The starting design is an antibody Fv that sits against a largely loop-built surface of its target, a cupin type-2 domain-containing protein from the Terrabacteria group.

Starting design: VH: QVQLQQSGPRLVRPSQTLSLTCAISGDSITSEYVAWSWIRQSPSRGLEWLGRTLAYMEGGNKYAVSVESRITVNPDTSRNQFTLQLNSVTPEDTALYYCARQRFDDKFVGPFDYWGQGTLVTVSS VL: QSALTQPASVSGSPGQSITISCTGTSSDFSDNFSVHWYQQHPDKAPKVLLYENSNRASGVSSRFSGSKSGNTASLTISGLQAEDQADYHCQSYLRDKRIVFGGGTKLTVL

Target: MIAPGADQYCWFYDDDAFQETARPGFRRRVITGDQLQLCFWRIKGGATGSFMHKHDEHEQLGIIVRGKLDFRIGEEDSDRVVVGENEVYIAPAGVLHGDSVFIGDDEYDECWILDIFNPPRDDLREDR

Folding the sequences together gives this model.
């Protein structure tokens, strides 16, 4: 599976590496590098997300891996937008985003999102 | 543990401003990903959410449409408390007022997990 | 009137099961909106029973269960006991995340 030495640079997909959060149906895997941090979410379809919020010290990029994300981004009253598989959003530092609805895919009834932060968030270094 | 202690007048005259205070212990008003709300209850309308503040960030206030022209919710970080101001009250504002906390994160908004003891406010001449 | 509709009252005898409904309109809510449930005894603040339709809060008996189908969430209490006599409130979020409670349901245990 892994070439000698590759394990210090590669993180392979592993269902067992996802940890439950305080909310059932919201599992995540966090990988923290020096400058970037990845938070891979597996979210039950039909779930709703958080209030509009922002990260003043972090830029956040989201890649939809499965399912769809229906949310607002920009201003408190921005129009809703749907971001589907292989599509991306970027919330620069200080940009509001949220009011999310997670739309499940056909196979798992889940929405899979890879959130990426620069710089890493200290509160995500350990699962909470 | 977290406790929310309410204070304020129990009788207010029509057209005046209703002011209530919620003092927090066991948590900080500026805790990240915590929302602080005012909710009222009357026999005719049941529980009615009035508004909230996200005191840890700017622009974190939101109010119910029914009262948004009259309401202000203000955090006071130095005293670890938040206040309700409801202007131009009428007898229809007579209710049992609660403050309450809810936690949220990037993907979740939780239920109201801690409530104040309640303050019955009567609006009457 | 609240955007979430609950029956004003329900009653049951000890040992029975009862269900309390909470219905939202499609104009006020997304198709997959979720509901929190609270129990309130006389002269006390509400207490969380269920969150996100079906998840029990810590310490809540398995006699309390919840579900949602379409625009209607349901709270079911099995094995009804005298201590279950209380008011029950559902709560959700409008499309813009403003908070709304149902009108409340008074449960009487006969």
């Amino acid at each position: 599976m892994i070439a000698p030495g590759a394990d210090q640079y590669c993180w392979f997909y592993d269902d067992d590496a996802f940890q439950e959060t305080a909310r059932p149906g919201f599992r995540r895997r966090v990988i923290t590098g020096d400058q970037l941090q990845l938070c891979f979410w597996r979210i039950k379809g039909g779930a709703t997300g958080s209030f509009m919020h922002k990260h003043d010290e972090h830029e956040q990029l989201g890649i939809i891996v499965r399912g769809k994300l229906d949310f607002r981004i920009g201003e408190e009253d921005s129009d809703r937008v749907v971001v589907g598989e292989n599509e991306v959003y970027i919330a620069p530092a200080g940009v509001l985003h949220g009011d999310s609805v997670f739309i499940g895919d056909d196979e798992y009834d889940e929405c899979w999102i890879l959130d990426i932060f620069n710089p890493p968030r200290d509160d995500l270094r350990e699962d909470r | 543990q977290v406790q929310l202690q309410q204070s304020g007048p129990r009788l207010v005259r029509p057209s005046q401003t209703l002011s209530l205070t919620c003092a927090i212990s066991g948590d900080s008003i500026t805790s990240e990903y915590v929302a602080w709300s005012w909710i009222r209850q009357s026999p005719s309308r049941g529980l009615e959410w009035l508004g909230r503040t996200l005191a840890y960030m700017e622009g974190g206030n939101k109010y119910a449409v029914s009262v948004e022209s009259r309401i202000t919710v203000n955090p006071d970080t130095s005293r670890n408390q938040f206040t309700l101001q409801l202007n131009s009250v009428t007898p229809e504002d007579t209710a049992l007022y609660y403050c309450a906390r809810q936690r949220f994160d990037d993907k979740f908004v939780g239920p109201f997990d801690y409530w104040g003891q309640g303050t019955l406010v009567t609006v009457s001449s | 009137q609240s955007a979430l509709t609950q029956p004003a009252s329900v009653s049951g005898s000890p040992g029975q099961s009862i269900t309390i409904s909470c219905t939202g309109t499609s104009s006020d809510f997304s198709d997959n909106f979720s509901v929190h449930w609270y129990q309130q005894h006389p002269d006390k603040a509400p207490k969380v029973l269920l969150y996100e339709n079906s998840n029990r809060a810590s310490g809540v008996s398995s006699r309390f269960s919840g579900s949602k189908s379409g625009n209607t969430a349901s709270l079911t209490i099995s094995g009804l006991q005298a201590e279950d006599q209380a008011d029950y409130h559902c709560q959700s979020y409008l499309r813009d995340k403003r908070i709304v409670f149902g009108g409340g349901t008074k449960l009487t245990v006969l």

Binder residues are marked VH or VL and numbered sequentially along each chain; unmarked residues are the target's. All structures here are predictions, and every effect on binding is computed from them rather than measured.

From CDR-H3, VH Lys107 lies against Phe26, Trp41, Ile43 and Phe102 on the target's strands and forms a salt bridge with Asp115. Further salt bridges join VH Asp106 to Arg121, VH Lys62 to Glu76 and VL Glu52 to Arg23. Side chains from both VH and VL gather around the loop residue Phe51. Each mutant is built on the best design so far, called the template.

## Mutant 1

VH Phe108 rests against Arg23, and VL Tyr51 grazes Ala22. Is predicted binding better with asparagine in place of VH Phe108 and tryptophan in place of VL Tyr51, or not?

Result: It is worse. The mutant cannot be placed reliably on the target. Losing the ring against Arg23 may matter, as may the bulkier tryptophan.

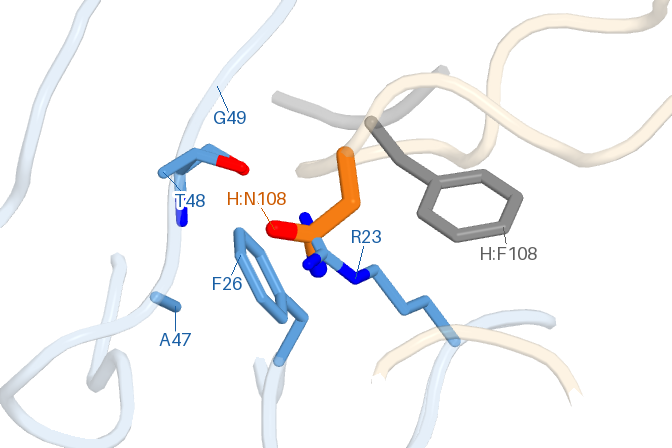
Asparagine in place of VH Phe108, overlaid near Arg23 and Phe26, with the old side chain gray, the new one orange and target residues blue. In every panel, a dashed line is a polar contact in that particular model; the description keeps to bonds found in a majority of the models.

## Mutant 2

VH Tyr33 contacts His55, and VH Phe104 contacts Phe51. With tryptophan in place of the first and leucine in place of the second, is the mutant predicted to be the better binder?

Result: No, it is predicted to be worse, and its position is uncertain. Leucine stays hydrophobic but may be a poor substitute for a ring beside Phe51.

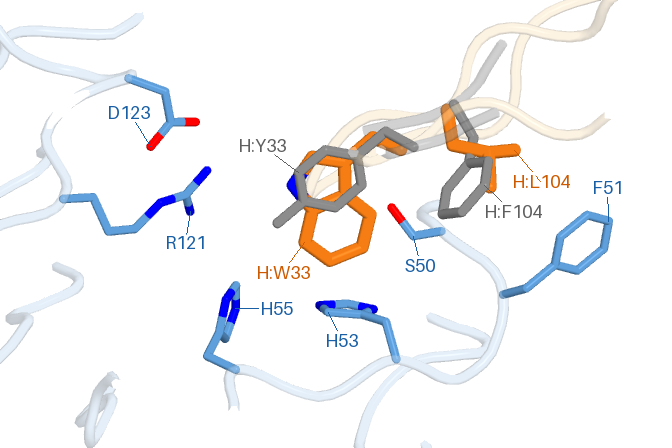
Tryptophan in place of VH Tyr33 and leucine in place of VH Phe104, with His55 and Phe51.

## Mutant 3

VL Ser30 makes no lasting contact, and VL Arg95 only brushes Asp99. Is arginine in place of VL Ser30, with lysine in place of VL Arg95, a predicted upgrade over the template?

Result: No, it is a downgrade, without a dependable pose. Such marginal contacts do not explain the loss.

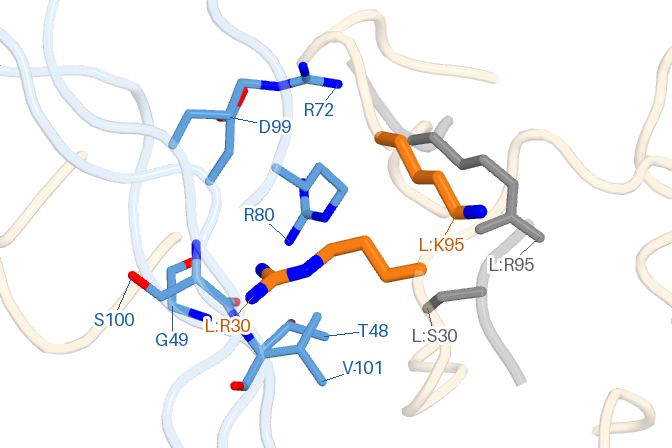
Arginine in place of VL Ser30 and lysine in place of VL Arg95, overlaid near Thr48 and Asp99.

## Mutant 4

VH Phe104 lies against Phe51, and VL Asn32 against Gly46. Does modelled binding improve with proline in place of VH Phe104 and serine in place of VL Asn32?

Result: No, it worsens, and no clear arrangement emerges. Proline removes an aromatic contact and restricts the backbone, which could distort CDR-H3, though the serine may contribute.

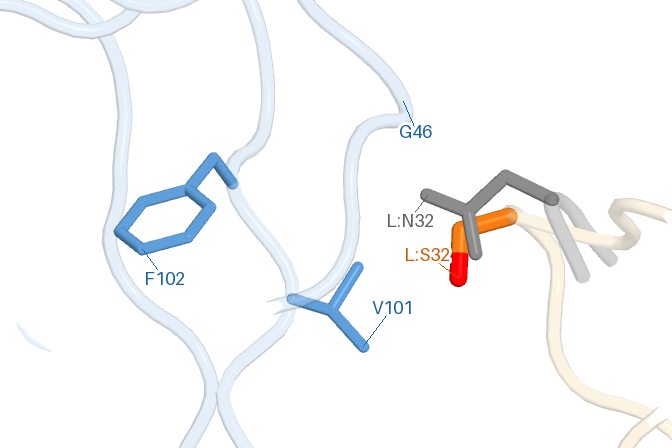
Serine in place of VL Asn32, with Gly46, Val101 and Phe102.

## Mutant 5

VH Asp106 pairs with Arg121, and VL Glu52 with Arg23. Is a better binder predicted with asparagine in place of that aspartate and glutamine in place of that glutamate?

Result: No, a worse one, with no trustworthy placement. The amides keep roughly the same shape without the charge, suggesting that at least one salt bridge matters.

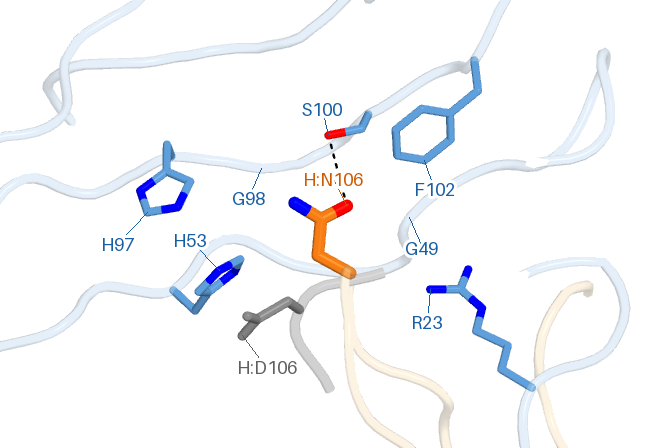
Asparagine in place of VH Asp106, with Arg23, His53 and His97.

## Mutant 6

VH Gly60 in CDR-H2 has no consistent contact, and VH Gln102 in CDR-H3 skims Phe51. Is leucine in place of the glycine, with valine in place of the glutamine, an expected upgrade for binding?

Result: Yes, it is a predicted upgrade, and both substitutions enter the template. VH Leu60 meets Leu96, while VH Val102 still only skims Phe51. Elsewhere, VL Tyr93 settles against Phe51, and VL Asn32 hydrogen-bonds to the Gly45 backbone. Added hydrophobic contact plausibly helps, but neither substitution is tested alone.

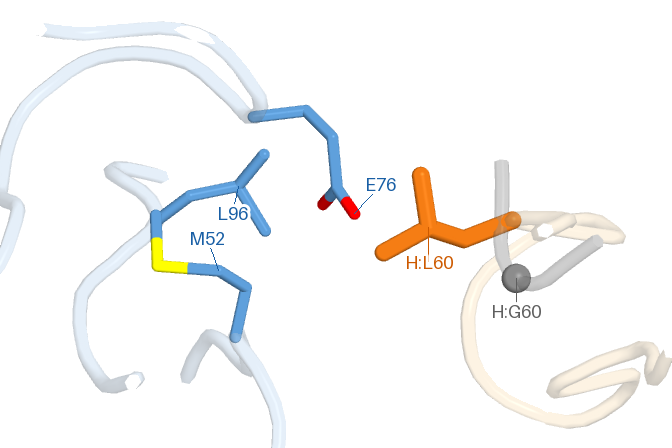
Leucine in place of VH Gly60, with Met52, Glu76 and Leu96.

## Mutant 7

VH Ala35 and VH Arg52 both graze Phe51, and the arginine also brushes Glu76. Is computed binding better with leucine in place of VH Ala35 and methionine in place of VH Arg52, or not?

Result: It is about the same, so the template stays. Both new side chains press against Phe51, and VH Tyr56 gains a hydrogen bond to Asp56. Losses elsewhere, including the hydrogen bond from VH Tyr33 to Arg121, may offset these gains.

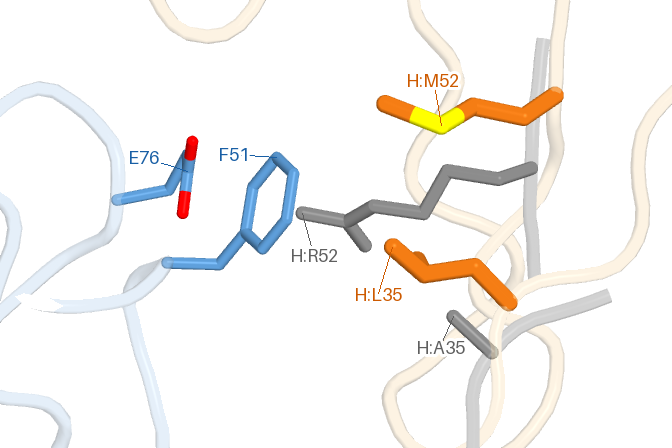
Methionine in place of VH Arg52 and leucine in place of VH Ala35, with Phe51 and Glu76.

## Mutant 8

VH Phe108 contacts Arg23, and VL Tyr93 contacts Phe51. Is the mutant with tyrosine in place of VH Phe108 and leucine in place of VL Tyr93 predicted to bind better?

Result: No, it is predicted to be far worse, and its pose is unresolved. Either an awkward new hydroxyl in CDR-H3 or the loss of a ring beside Phe51 could be responsible.

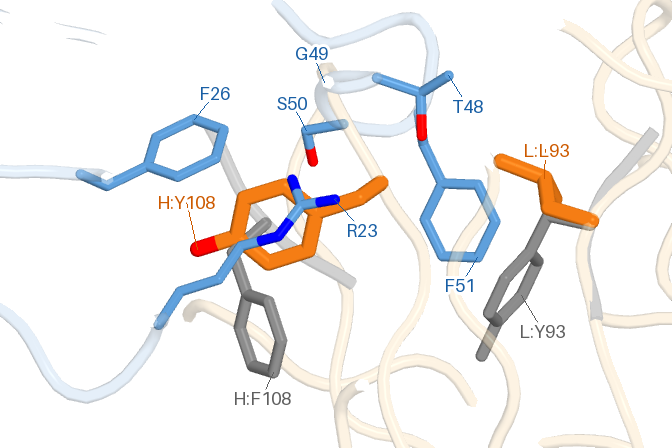
Tyrosine in place of VH Phe108 and leucine in place of VL Tyr93, overlaid near Arg23 and Phe51.

## Mutant 9

In the template, VH Tyr33 hydrogen-bonds to Arg121, and VL Tyr93 rests on Phe51. Is methionine in place of VH Tyr33, with leucine in place of VL Tyr93, a predicted upgrade?

Result: Yes, it is an upgrade, and both are carried forward. VH Met33 lies against His53, and VL Leu93 keeps the Phe51 contact. VH Asp106 now also meets His53, VH Met57 meets Leu96, and VH Leu60 meets Glu76. Flexible methionine may fit this histidine-bearing loop better than a ring does. Since VL Leu93 is tolerated here, VH Tyr108 becomes the likelier problem in mutant 8.

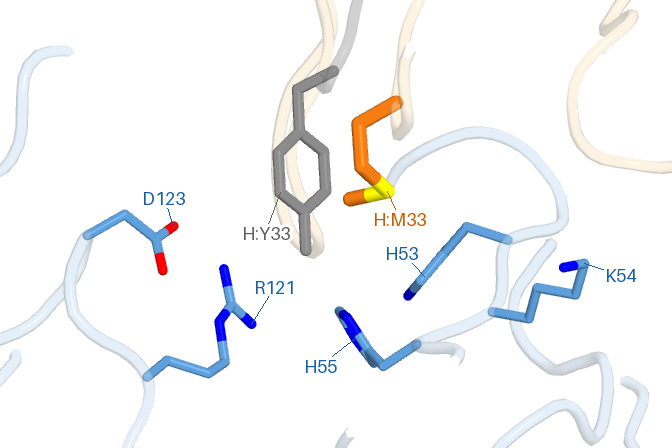
Methionine in place of VH Tyr33, with His53, His55 and Arg121.

## Mutant 10

VH Leu60 touches Glu76, while VL Asn32 touches Lys44 and hydrogen-bonds to the Gly45 backbone. Is predicted binding better with threonine in place of VH Leu60 and aspartate in place of VL Asn32?

Result: No, it is far worse, and the binder sits differently. VH Thr60 has no stable contact. VL Asp32 lies against His55 and His58, hydrogen-bonding to His55 and the Asp56 backbone. These new bonds apparently do not repay the loss of the previous fit.

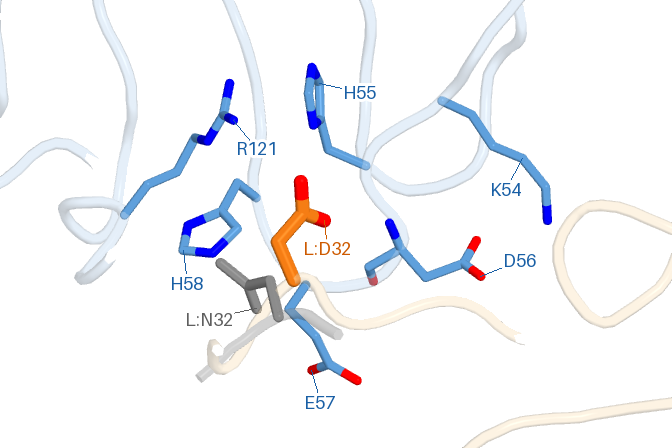
Aspartate in place of VL Asn32, with the template overlaid, near His55, Asp56 and His58.

## Mutant 11

VH Glu32 brushes Lys54, His55 and Asp56, and VH Leu60 rests on Glu76. Is a better binder expected with aspartate in place of VH Glu32 and phenylalanine in place of VH Leu60?

Result: No, a far worse one is predicted, with no convincing pose. The rigid ring may not fit where leucine does, although the shortened acid cannot be excluded.

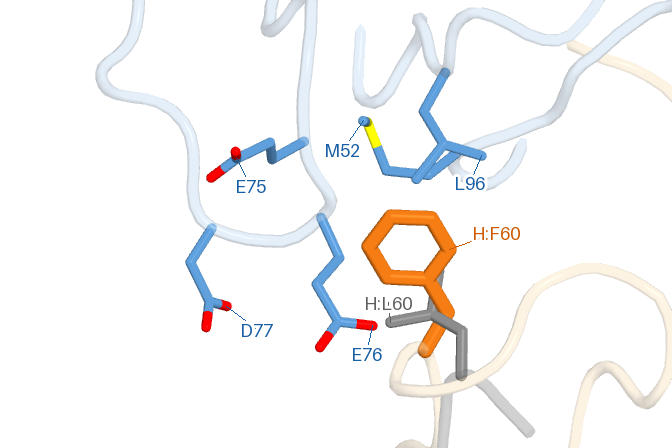
Phenylalanine in place of VH Leu60, overlaid near Glu76 and Leu96.

## Mutant 12

VH Asp106 engages His53, His55 and Arg121, while VH Lys107 runs along the hydrophobic strand residues to Asp115. Is serine in place of the aspartate, with threonine in place of the lysine, a computed upgrade?

Result: No, it is a large downgrade, and the binder cannot be reliably positioned. Short, neutral side chains can form neither salt bridge, and threonine probably lacks the reach to cover the strands.

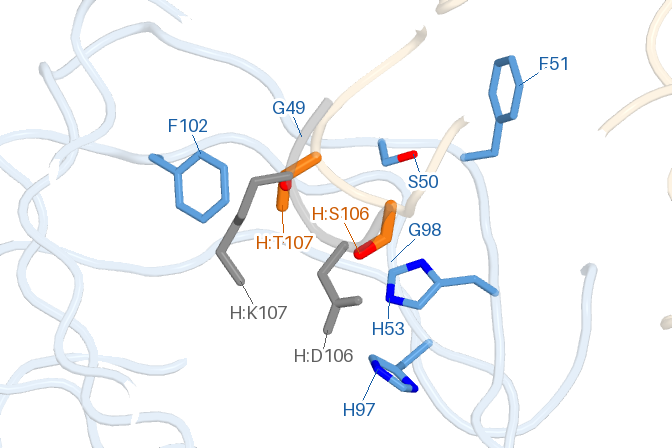
Serine in place of VH Asp106 and threonine in place of VH Lys107, overlaid near His53 and Phe102.

## Mutant 13

VH Tyr56 skims His53 and Lys54, and VH Phe108 lies on Arg23. Is modelled binding better with aspartate in place of VH Tyr56 and tryptophan in place of VH Phe108, or not?

Result: It is far worse. VH Trp108 keeps the Arg23 contact, and VH Asp56 only grazes the target's Lys54 and Asp56. VH Met57 loses Leu96, and VH Asp106 comes close to Asp115. The larger ring may shift CDR-H3, bringing like charges together, and the new acid could add repulsion.

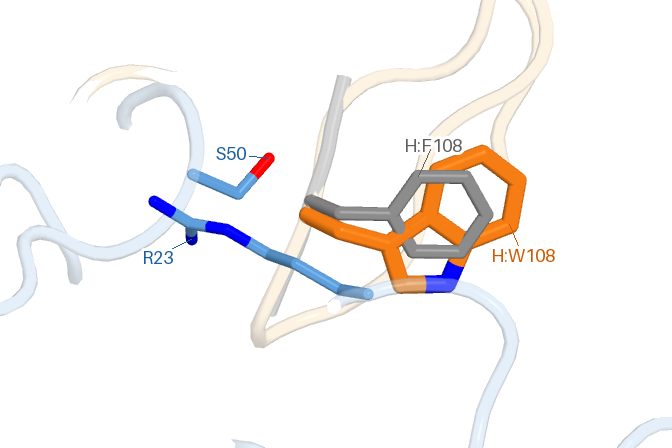
Tryptophan in place of VH Phe108, with Arg23 and Ser50.

## Mutant 14

VH Leu60 contacts Glu76, and VH Val109 contacts Ser50 and Phe51. With lysine in place of the leucine and aspartate in place of the valine, is the mutant predicted to be the better binder?

Result: No, it is predicted to be far worse. VH Lys60 hardly reaches Glu76 despite their opposite charges. VH Asp109 loses Ser50 but stays against Phe51, where shielding a charge from water is probably costly.

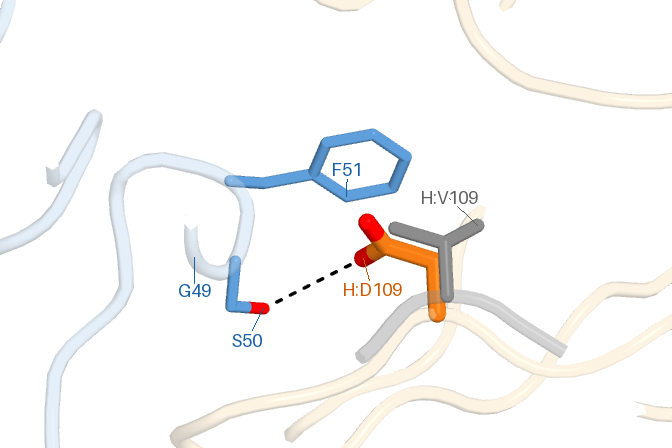
Aspartate in place of VH Val109, with Gly49, Ser50 and Phe51.

## Mutant 15

VH Met33 sits against His53, and VH Leu60 against Glu76. Is phenylalanine in place of VH Met33, with aspartate in place of VH Leu60, a predicted upgrade?

Result: No, it is a steep downgrade, leaving the pose in doubt. Aspartate could repel Glu76, and the ring could crowd His53.

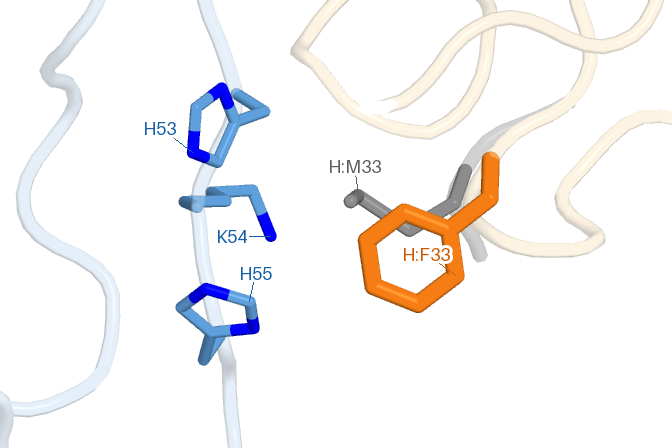
Phenylalanine in place of VH Met33, overlaid near His53, Lys54 and His55.

## Mutant 16

VH Met57 touches His53, Lys54 and Leu96, whereas VL Leu94 has no regular target contact. Is predicted binding better with valine in place of VH Met57 and phenylalanine in place of VL Leu94?

Result: Yes, it is better, and both substitutions are kept. VH Val57 retains Lys54 and Leu96, VL Phe94 gains no lasting contact, and VH Glu32 approaches the like-charged Asp56. Compact valine may steady CDR-H2, but the contacts do not explain the gain.

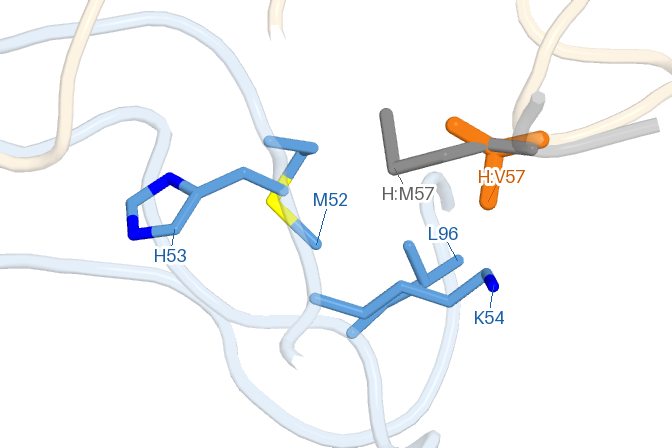
Valine in place of VH Met57, with His53, Lys54 and Leu96.

## What does this target want from a binder?

Mutant 16 is the best design overall, predicted to bind far better than the start, with moderate confidence in its interface. It carries VH Met33, VH Val57, VH Leu60, VH Val102, VL Leu93 and VL Phe94.

Final design: VH: QVQLQQSGPRLVRPSQTLSLTCAISGDSITSEMVAWSWIRQSPSRGLEWLGRTLAYVEGLNKYAVSVESRITVNPDTSRNQFTLQLNSVTPEDTALYYCARVRFDDKFVGPFDYWGQGTLVTVSS VL: QSALTQPASVSGSPGQSITISCTGTSSDFSDNFSVHWYQQHPDKAPKVLLYENSNRASGVSSRFSGSKSGNTASLTISGLQAEDQADYHCQSLFRDKRIVFGGGTKLTVL

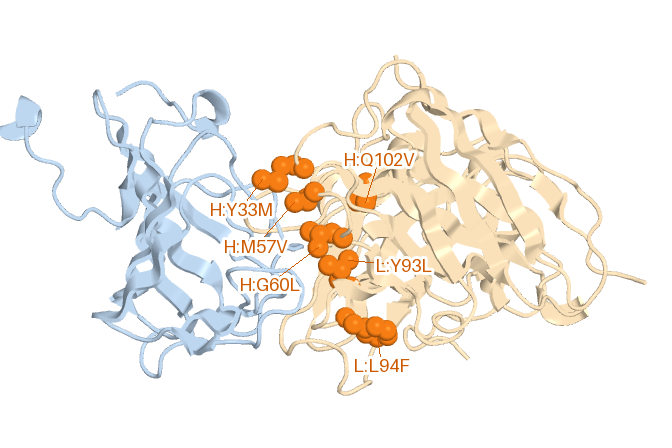
The final complex, with the target pale blue, the binder pale orange and side chains that differ from the start as orange spheres.

Substitutions come in pairs throughout, so preferences at single positions are inferences. The predictions favor a charged CDR-H3 anchor: a long lysine at VH 107 reaching along the strands to Asp115, and an acid at VH 106 for Arg121. Arg23 is best served by phenylalanine at VH 108 and glutamate at VL 52.

Around Phe51, they favor the hydrophobic set of VH Leu54, VH Phe104, VH Val109 and VL Leu93, with no evident benefit from further packing. Nonpolar, nonaromatic side chains at VH 33, 57 and 60 suit the surface formed by His53, Lys54, Leu96 and Glu76.

The predictions argue against neutralizing the salt bridges, replacing VH Phe108, putting an acid against Phe51, using tryptophan or phenylalanine at VH 33, or trading VH Leu60 for a polar, charged or aromatic residue.